# Varying an antibody against a DUF1878 protein

The target is a DUF1878 domain-containing protein from Bacillaceae.

Target sequence: METIEERVERLEFYNELTVKSIDLSAYPFYALIMENKLTEEEMQETEELCTRLAKKYEVMQEEGFVHYTALLIEFAGMLTPKLKPRQAIMALRDQDLFLPLMKKLYELSLTYE

Starting antibody Fv, with the heavy and light chains each numbered sequentially: VH: QVQLQESGPGLVKPSETLSLTCTVSGFDDQVLLIHWVRQAPGKGLEWLGVISNFEPKVYNTPFTSRLTISVDTSKNQFSLKLSSVTAADTAVYYCARLWYGYFDHWGQGTLVTVSS VL: EIVLTQSPDFQSVTPKEKVTITCRASQSIGRNLHWYQQKPDQSPKLLIKHASTLVSGIPSRFSGSGSGTDFTLTINSLEAEDAATYYCQQIRNGRTTFGQGTKLEIK

Computed backbone of the complex, before any changes:
Amino acid sequence: METIEERVERLEFYNELTVKSIDLSAYPFYALIMENKLTEEEMQETEELCTRLAKKYEVMQEEGFVHYTALLIEFAGMLTPKLKPRQAIMALRDQDLFLPLMKKLYELSLTYE
Amino acid sequence: QVQLQESGPGLVKPSETLSLTCTVSGFDDQVLLIHWVRQAPGKGLEWLGVISNFEPKVYNTPFTSRLTISVDTSKNQFSLKLSSVTAADTAVYYCARLWYGYFDHWGQGTLVTVSS
Amino acid sequence: EIVLTQSPDFQSVTPKEKVTITCRASQSIGRNLHWYQQKPDQSPKLLIKHASTLVSGIPSRFSGSGSGTDFTLTINSLEAEDAATYYCQQIRNGRTTFGQGTKLEIK
Repeated sequence: METIEERVERLEFYNELTVKSIDLSAYPFYALIMENKLTEEEMQETEELCTRLAKKYEVMQEEGFVHYTALLIEFAGMLTPKLKPRQAIMALRDQDLFLPLMKKLYELSLTYE
Repeated sequence: QVQLQESGPGLVKPSETLSLTCTVSGFDDQVLLIHWVRQAPGKGLEWLGVISNFEPKVYNTPFTSRLTISVDTSKNQFSLKLSSVTAADTAVYYCARLWYGYFDHWGQGTLVTVSS
Repeated sequence: EIVLTQSPDFQSVTPKEKVTITCRASQSIGRNLHWYQQKPDQSPKLLIKHASTLVSGIPSRFSGSGSGTDFTLTINSLEAEDAATYYCQQIRNGRTTFGQGTKLEIK
């Protein structure tokens, strides 16, 4: 009879086989999630944050704003501490998630190299 | 471990400029968000503004004409200047680190009294 | 601007009683509301993060609940050391707001 520990080991093995079967270079955000062990809730929080900021970015563009620094401040301040802000921005951008927002945030993040 | 420490003069004359420094040490993050918060005697907490360690910043609206927040990135020193002070600016001034939407570290605070 | 309104402003309480403090946001803020304790001549101290998550080292008699616009801090079986002022806090659009504070005193 399989113990819980044995079941976890089997599932981890199946997960390794699954990961080997796909090209994770096309999914850098999902790779970042797995590398940093985000929970489903933490991933959902990140996506909700990005959704809200993307909507705000669109509104700011329509209203003629020219300074978007507050978007980077909120992203960095609200992001789970398991992720580094620039890494998350690059991973999301390179997976084509929230692309207009991520391009702007990446541009803004370069001011403090 | 992250540490924040405010410093500056305890007494400032009316109409002059209040100037404070927050020295931050013990952090390893690529982005550091430092907020300034003040508290008048017997009153609540009032947010003044935020600055990242590489210059993006936001000020609370009532203070935009008088407040300057800046950073010396080589020393991780954050500065606050408030011009044209009055007795209403007498308060304990805090710097605090924002992380994941909340303030996880606060300085000890420094009292600034505006008096002739 | 998001306004946080706490209730009550002041409460005198007896040890071992249950105390409830509320914070109401003018707009929905999800679970992004945090609670702080401040004793005289001290910096604020984080108690509860994200509405309901107890910070490590904070006594289990403290709990938080709520989402959206209505939030509650509960102290179950008040201790004398809990006499302090309590604040709720949120941040949105890079801007932080605090509730006006709730002062608890021991009878």

Every structure and binding effect described here is a computed prediction, not a measurement.

## Step 1: Heavy K57Y/Y100N

With heavy K57Y/Y100N, the antibody is less likely to bind, by the model, so the starting design remains the incumbent, the best so far. Heavy Lys57 only grazes the target, whereas heavy Tyr100 hydrogen-bonds to target Glu45 and lies along Met78 through Pro81. The variant cannot be placed reliably. Losing the ring is a plausible cause, though the mutations are not separated.

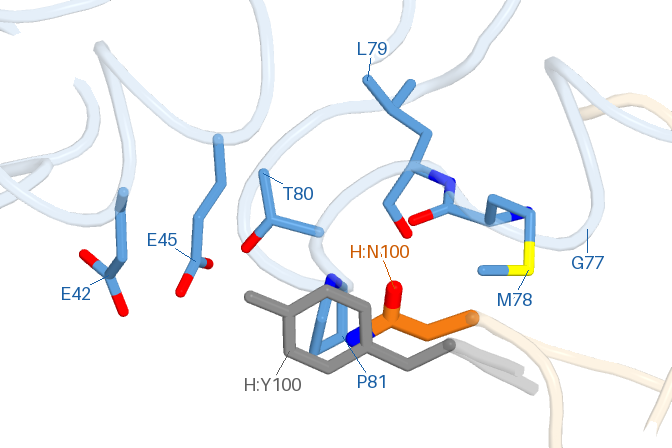
Heavy Y100N, with the old side chain gray and the new one orange, is shown near target Glu45 and Gly77 through Pro81 in blue. Only one of the repeated predictions is pictured each time, with dashes for its possible hydrogen bonds; the text goes by what most predictions agree on, which may be fewer bonds.

## Step 2: Heavy L98R and light N93I

Pairing heavy L98R with light N93I lowers the predicted likelihood of binding. In the incumbent, heavy Leu98 rests on target Gly77 and light Asn93 hydrogen-bonds to target Lys56. No dependable complex emerges for the variant. Arginine brings charge to a nonpolar contact, and isoleucine's side chain cannot hydrogen-bond, so either could be responsible.

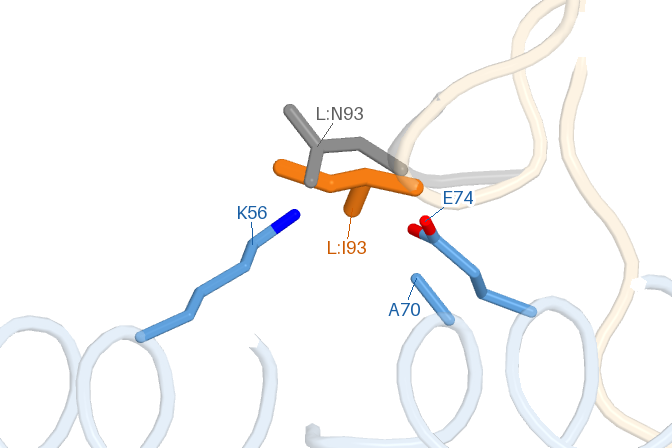
Light N93I is overlaid on the earlier design's pose beside target Lys56, Ala70 and Glu74.

## Step 3: Heavy L98H/Y100T

Heavy L98H/Y100T is less likely to bind, by the model, and is set aside. Histidine puts a polar ring where leucine meets target Gly77, while threonine is probably too short to span the tyrosine's footprint from target Glu45 to Pro81. Both readings rest on the old contacts, since the variant's position is uncertain.

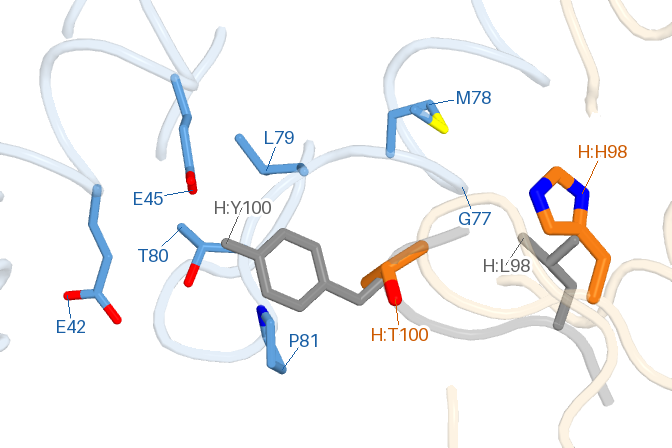
Heavy L98H/Y100T appears with target Glu42, Glu45 and Gly77 through Pro81.

## Step 4: Heavy E55G and light I91F

With heavy E55G and light I91F, the modelled interaction gets much stronger, and this variant becomes the incumbent. Light Ile91 only brushes target Met78, but Phe91 sits against Ile73, Glu74, Gly77 and Met78. Heavy Glu55 has no lasting contact, and Gly55 just reaches target Tyr112. Light Asn93 gives up its packing against target Lys56.

A glycine leaves a shallow hollow on a helix, and the phenyl ring plausibly fills the one at target Gly77. Removing the glutamate may also contribute.

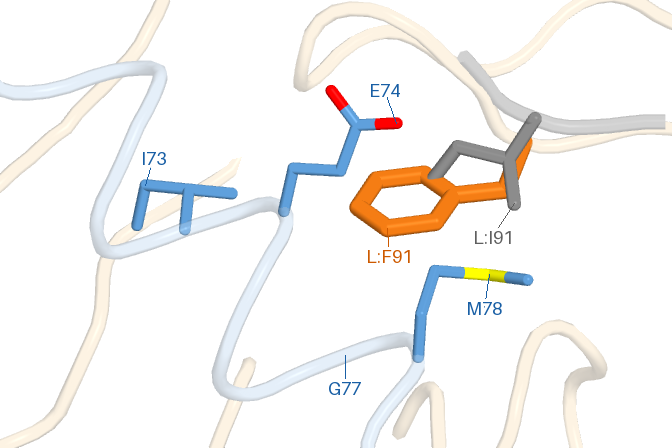
Light I91F is shown with target Ile73, Glu74, Gly77 and Met78.

## Step 5: Heavy L98Y

Heavy L98Y is predicted to bind far more weakly than the incumbent. Tyrosine meets target Gly77 just as leucine does, but light Phe91 loses Gly77 and heavy Leu33 loses target Ala76. The larger side chain seems to crowd its neighbours off the helix, a reason to look beyond a mutated residue's own contacts.

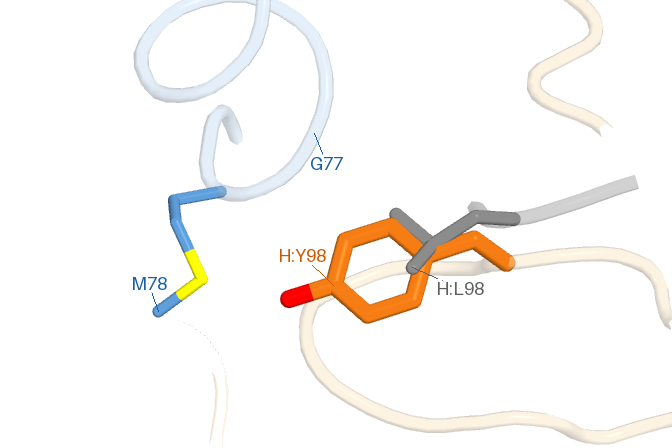
Heavy L98Y appears beside target Gly77 and Met78.

## Step 6: Heavy L33I

Heavy L33I leaves the modelled interaction essentially unchanged, and the incumbent keeps leucine. Heavy Leu33 touches target Ile73 and Ala76, whereas isoleucine retains only Ala76. A hydrophobic side chain of equal size apparently serves about as well, despite its different branching.

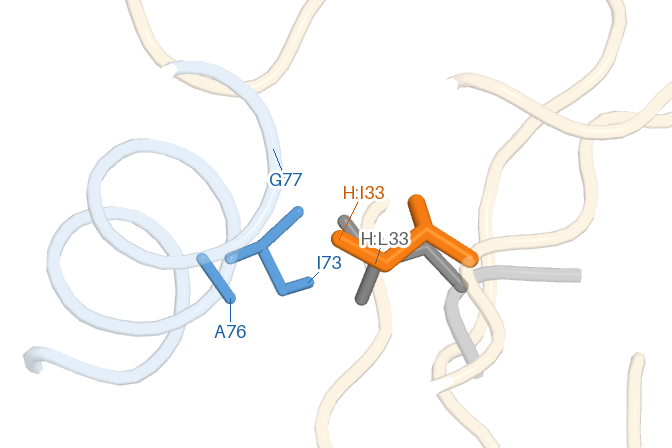
Heavy L33I is drawn with target Ile73, Ala76 and Gly77.

## Step 7: Heavy L98K

Heavy L98K makes binding far less likely, by the model. Leucine's fit against target Gly77 gives way to a complex that cannot be predicted with confidence. Burying lysine's charge is probably costly, because glycine offers no opposite charge. Together with heavy L98Y, this suggests a site sensitive to both size and polarity.

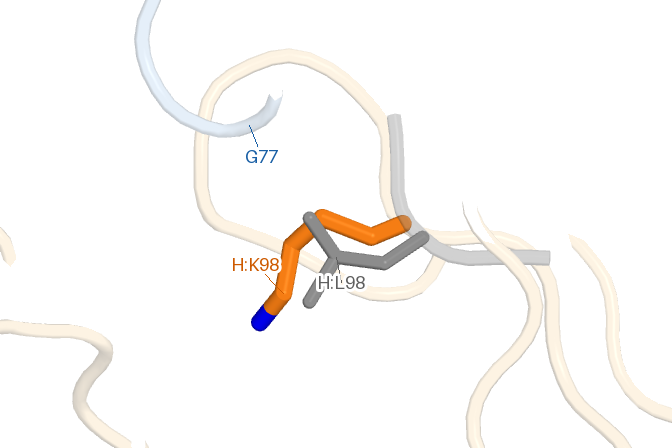
Heavy L98K is shown next to target Gly77.

## Step 8: Heavy F54Y/G55L

Under heavy F54Y/G55L, the modelled interaction gets weaker. Heavy Tyr54, like the phenylalanine before it, only skims target Arg86, Ser109 and Tyr112. Heavy Leu55 trades glycine's faint touch on Tyr112 for packing against target Leu72 and Ile73. That added packing looks favorable, so the contacts do not explain the decline. Neither mutation is kept.

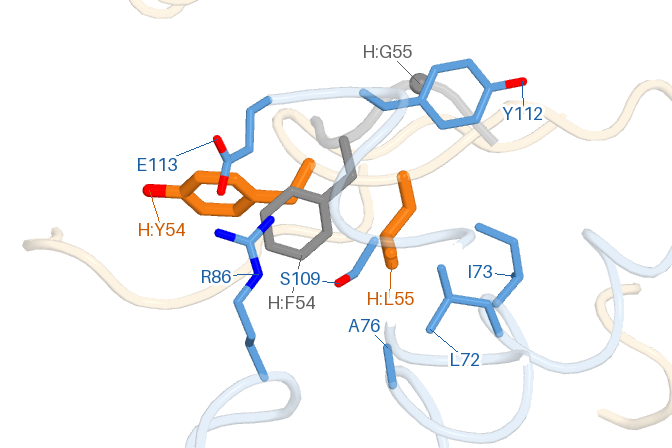
Heavy F54Y/G55L appears among target residues including Leu72, Ile73, Arg86, Ser109 and Tyr112.

## Step 9: Heavy G55Q/Y100F

The heavy G55Q/Y100F variant is predicted to bind more weakly. Heavy Gln55 settles against target Tyr112, which glycine hardly reaches. Heavy Phe100 keeps the backbone hydrogen bond to target Gly77 and covers Met78 through Pro81, but no longer engages Glu45. The missing hydroxyl is a reasonable suspect, although the glutamine cannot be excluded.

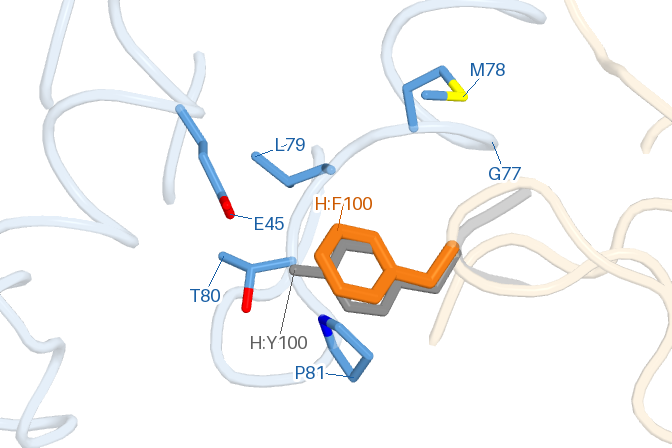
Heavy Y100F is drawn with target Glu45 and Gly77 through Pro81.

## Step 10: Heavy Y100N

Heavy Y100N, now on its own, weakens the modelled interaction. Asparagine preserves the backbone bond to target Gly77, still touches Pro81 and adds a hydrogen bond to the Met78 backbone. However, it loses tyrosine's contacts with Glu45, Leu79 and Thr80. The new polar contact apparently cannot replace a broad ring and its far-reaching hydroxyl.

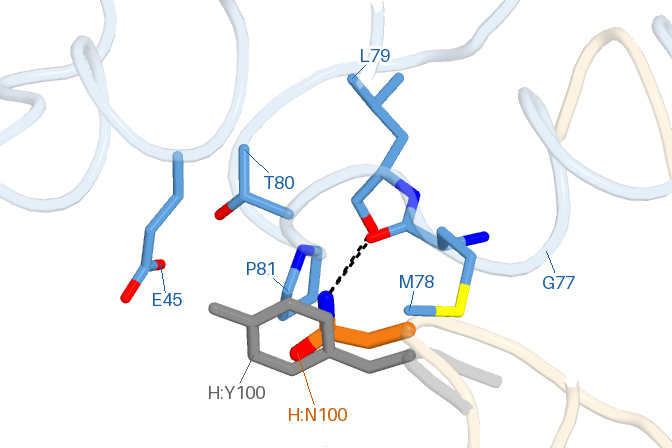
Heavy Y100N appears alongside target Glu45 and Gly77 through Pro81.

## Step 11: Heavy L33V

With heavy L33V, the antibody is predicted to bind more weakly. Valine holds target Ala76 and loses Ile73, while heavy Phe54 gains packing against target Ser109. Isoleucine also loses Ile73, without a clear penalty, so that contact alone is not the explanation. Valine's smaller volume may leave the site underfilled.

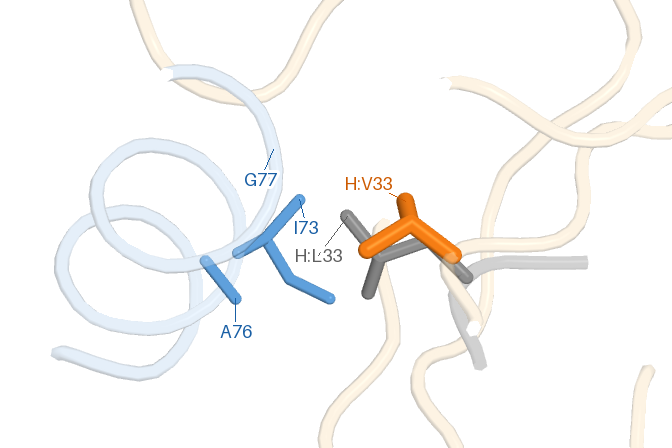
Heavy L33V is shown with target Ile73, Ala76 and Gly77.

## Step 12: Heavy V31I and light N93D

The variant carrying heavy V31I and light N93D is predicted to bind more tightly and takes over as the incumbent. Heavy Ile31 keeps valine's contact with target Pro85 and also reaches Ala76. Light Asp93 turns a hydrogen bond with target Lys56 into a salt bridge. Its backbone still bonds to target Glu74, although their negative charges now lie close together. Fuller packing, charge pairing or both could account for the gain.

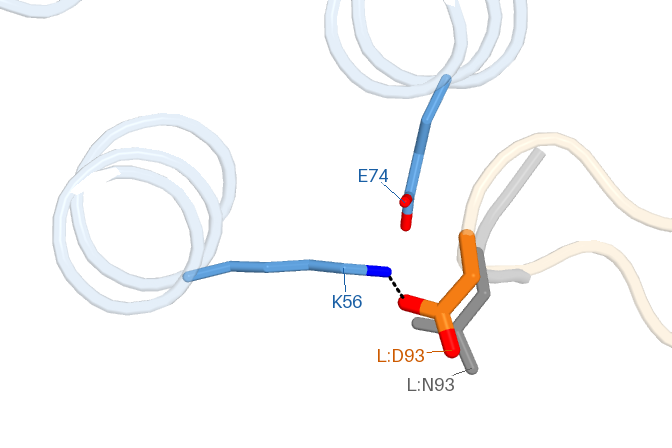
Light N93D is drawn with target Lys56 and Glu74.

## Step 13: Heavy P56G

Heavy P56G is predicted to bind about as tightly as the incumbent and is not carried forward. Proline rests against target Thr69, whereas glycine only skirts Thr69 and Ile73. Light Arg92 also stops packing against target Arg52. Neither these contacts nor proline's rigidity appears decisive.

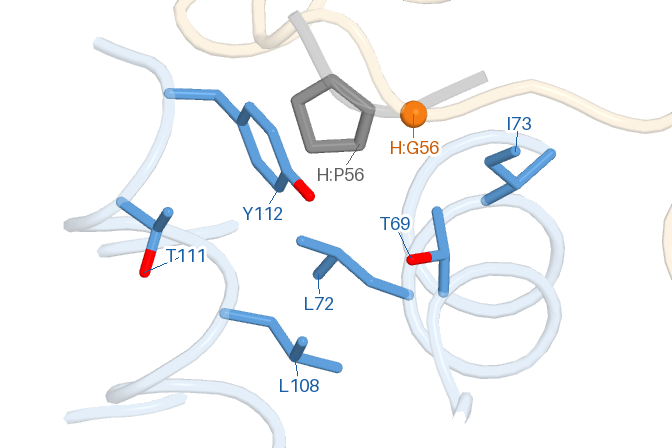
Heavy P56G appears with target residues including Thr69, Leu72, Ile73 and Tyr112.

## Step 14: Light R92K/G94W

After light R92K/G94W, the modelled interaction gets weaker. Light Arg92 lies against target Arg52 despite their like charges, while lysine makes only glancing contact. Light Trp94 presses on target Ala70, which glycine merely brushes. Elsewhere, light Asn32 loses target Met78, and light Asp93 loses its backbone bond to target Glu74. The bulky tryptophan may shift the loop, though the lysine could share responsibility.

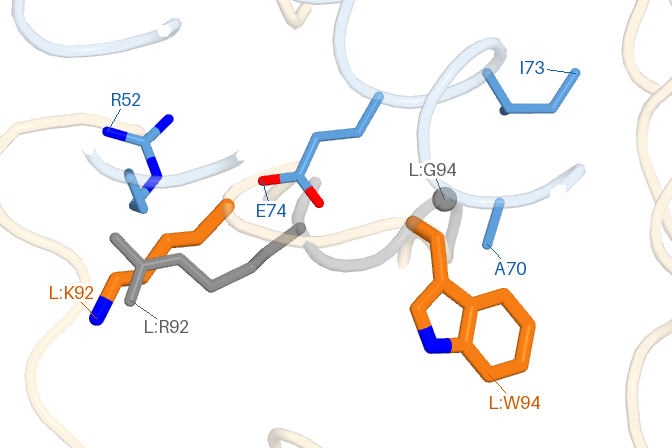
Light R92K/G94W is shown with target Arg52, Ala70, Ile73 and Glu74.

## Step 15: Heavy G55P/G101D

Heavy G55P/G101D is much less likely to bind, by the model, which finds no trustworthy arrangement for it. In the incumbent, heavy Gly55 grazes target Tyr112, and heavy Gly101 bonds backbone to backbone with target Gly77. Proline restricts a flexible position, and aspartate adds bulk and charge at a close approach. Either might disrupt the fit.

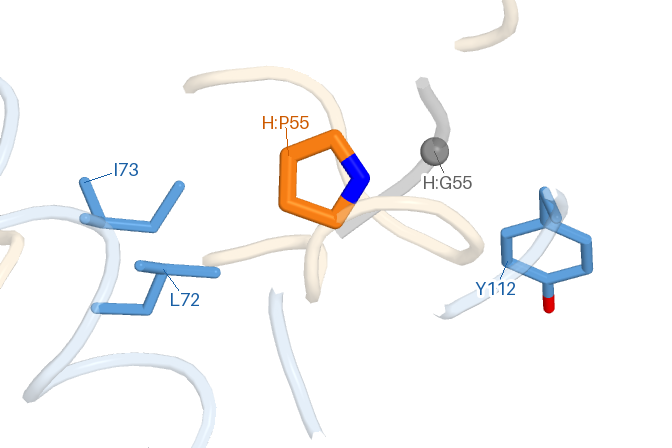
Heavy G55P is overlaid on the earlier design's pose near target Leu72, Ile73 and Tyr112.

## Step 16: Heavy F54L

Heavy F54L strengthens the modelled interaction and enters the incumbent. Heavy Phe54 contacts target Leu72 and Ser109. Leucine keeps only Ser109, while heavy Ile31 picks up Leu72. The smaller side chain may let the neighbouring loop settle closer, although this exchange of contacts does not fully explain the gain.

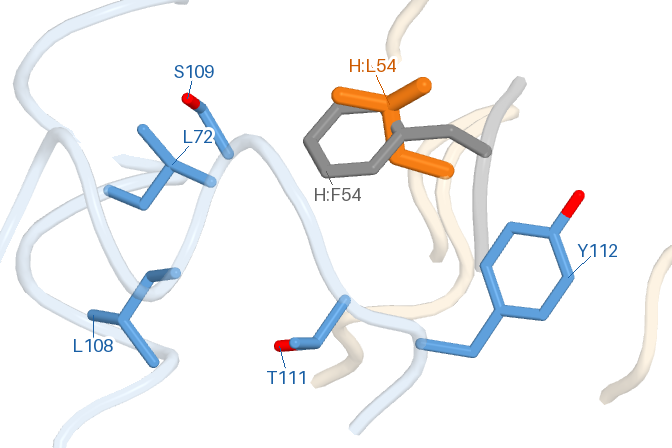
Heavy F54L is drawn with target Leu72, Leu108, Ser109, Thr111 and Tyr112.

## The final design

The best design carries heavy V31I/F54L/E55G and light I91F/N93D. It is predicted to bind far more tightly than the start, and its interface is modelled with confidence.

Final sequence: VH: QVQLQESGPGLVKPSETLSLTCTVSGFDDQILLIHWVRQAPGKGLEWLGVISNLGPKVYNTPFTSRLTISVDTSKNQFSLKLSSVTAADTAVYYCARLWYGYFDHWGQGTLVTVSS VL: EIVLTQSPDFQSVTPKEKVTITCRASQSIGRNLHWYQQKPDQSPKLLIKHASTLVSGIPSRFSGSGSGTDFTLTINSLEAEDAATYYCQQFRDGRTTFGQGTKLEIK

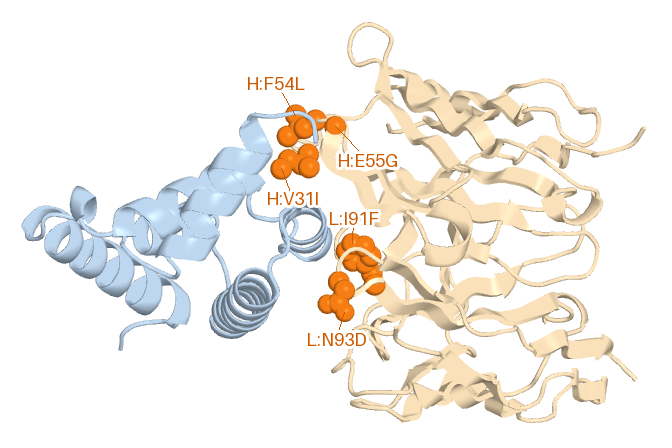
The whole final complex shows the target in pale blue and the antibody in pale orange, with side chains that differ from the start as orange spheres.

## What this target wants from a binder

The predictions favor close, nonpolar coverage of the target helix from Ile73 to Met78. Around target Gly77, that means phenylalanine at light 91, though it is introduced only alongside heavy E55G, and leucine at heavy 98. Leucine or isoleucine suits heavy 33, against target Ala76.

At heavy 100 they favor tyrosine, whose ring covers the target loop after the helix while its hydroxyl reaches Glu45. Its backbone and that of heavy Gly101 both hydrogen-bond to target Gly77.

Around this core, the model prefers isoleucine at heavy 31 together with aspartate at light 93, opposite target Lys56. Leucine outperforms phenylalanine at heavy 54, and heavy 56 accepts proline or glycine. Glycine fares best at heavy 55, but every change there comes with a second mutation.

The predictions argue against lysine or tyrosine at heavy 98, shrinking heavy 33 to valine, and removing the ring at heavy 100. More tentatively, they disfavor bulk or charge in place of heavy Gly101 and bulk in place of light Gly94. An added contact is no guarantee of tighter predicted binding, particularly when neighbouring residues lose theirs.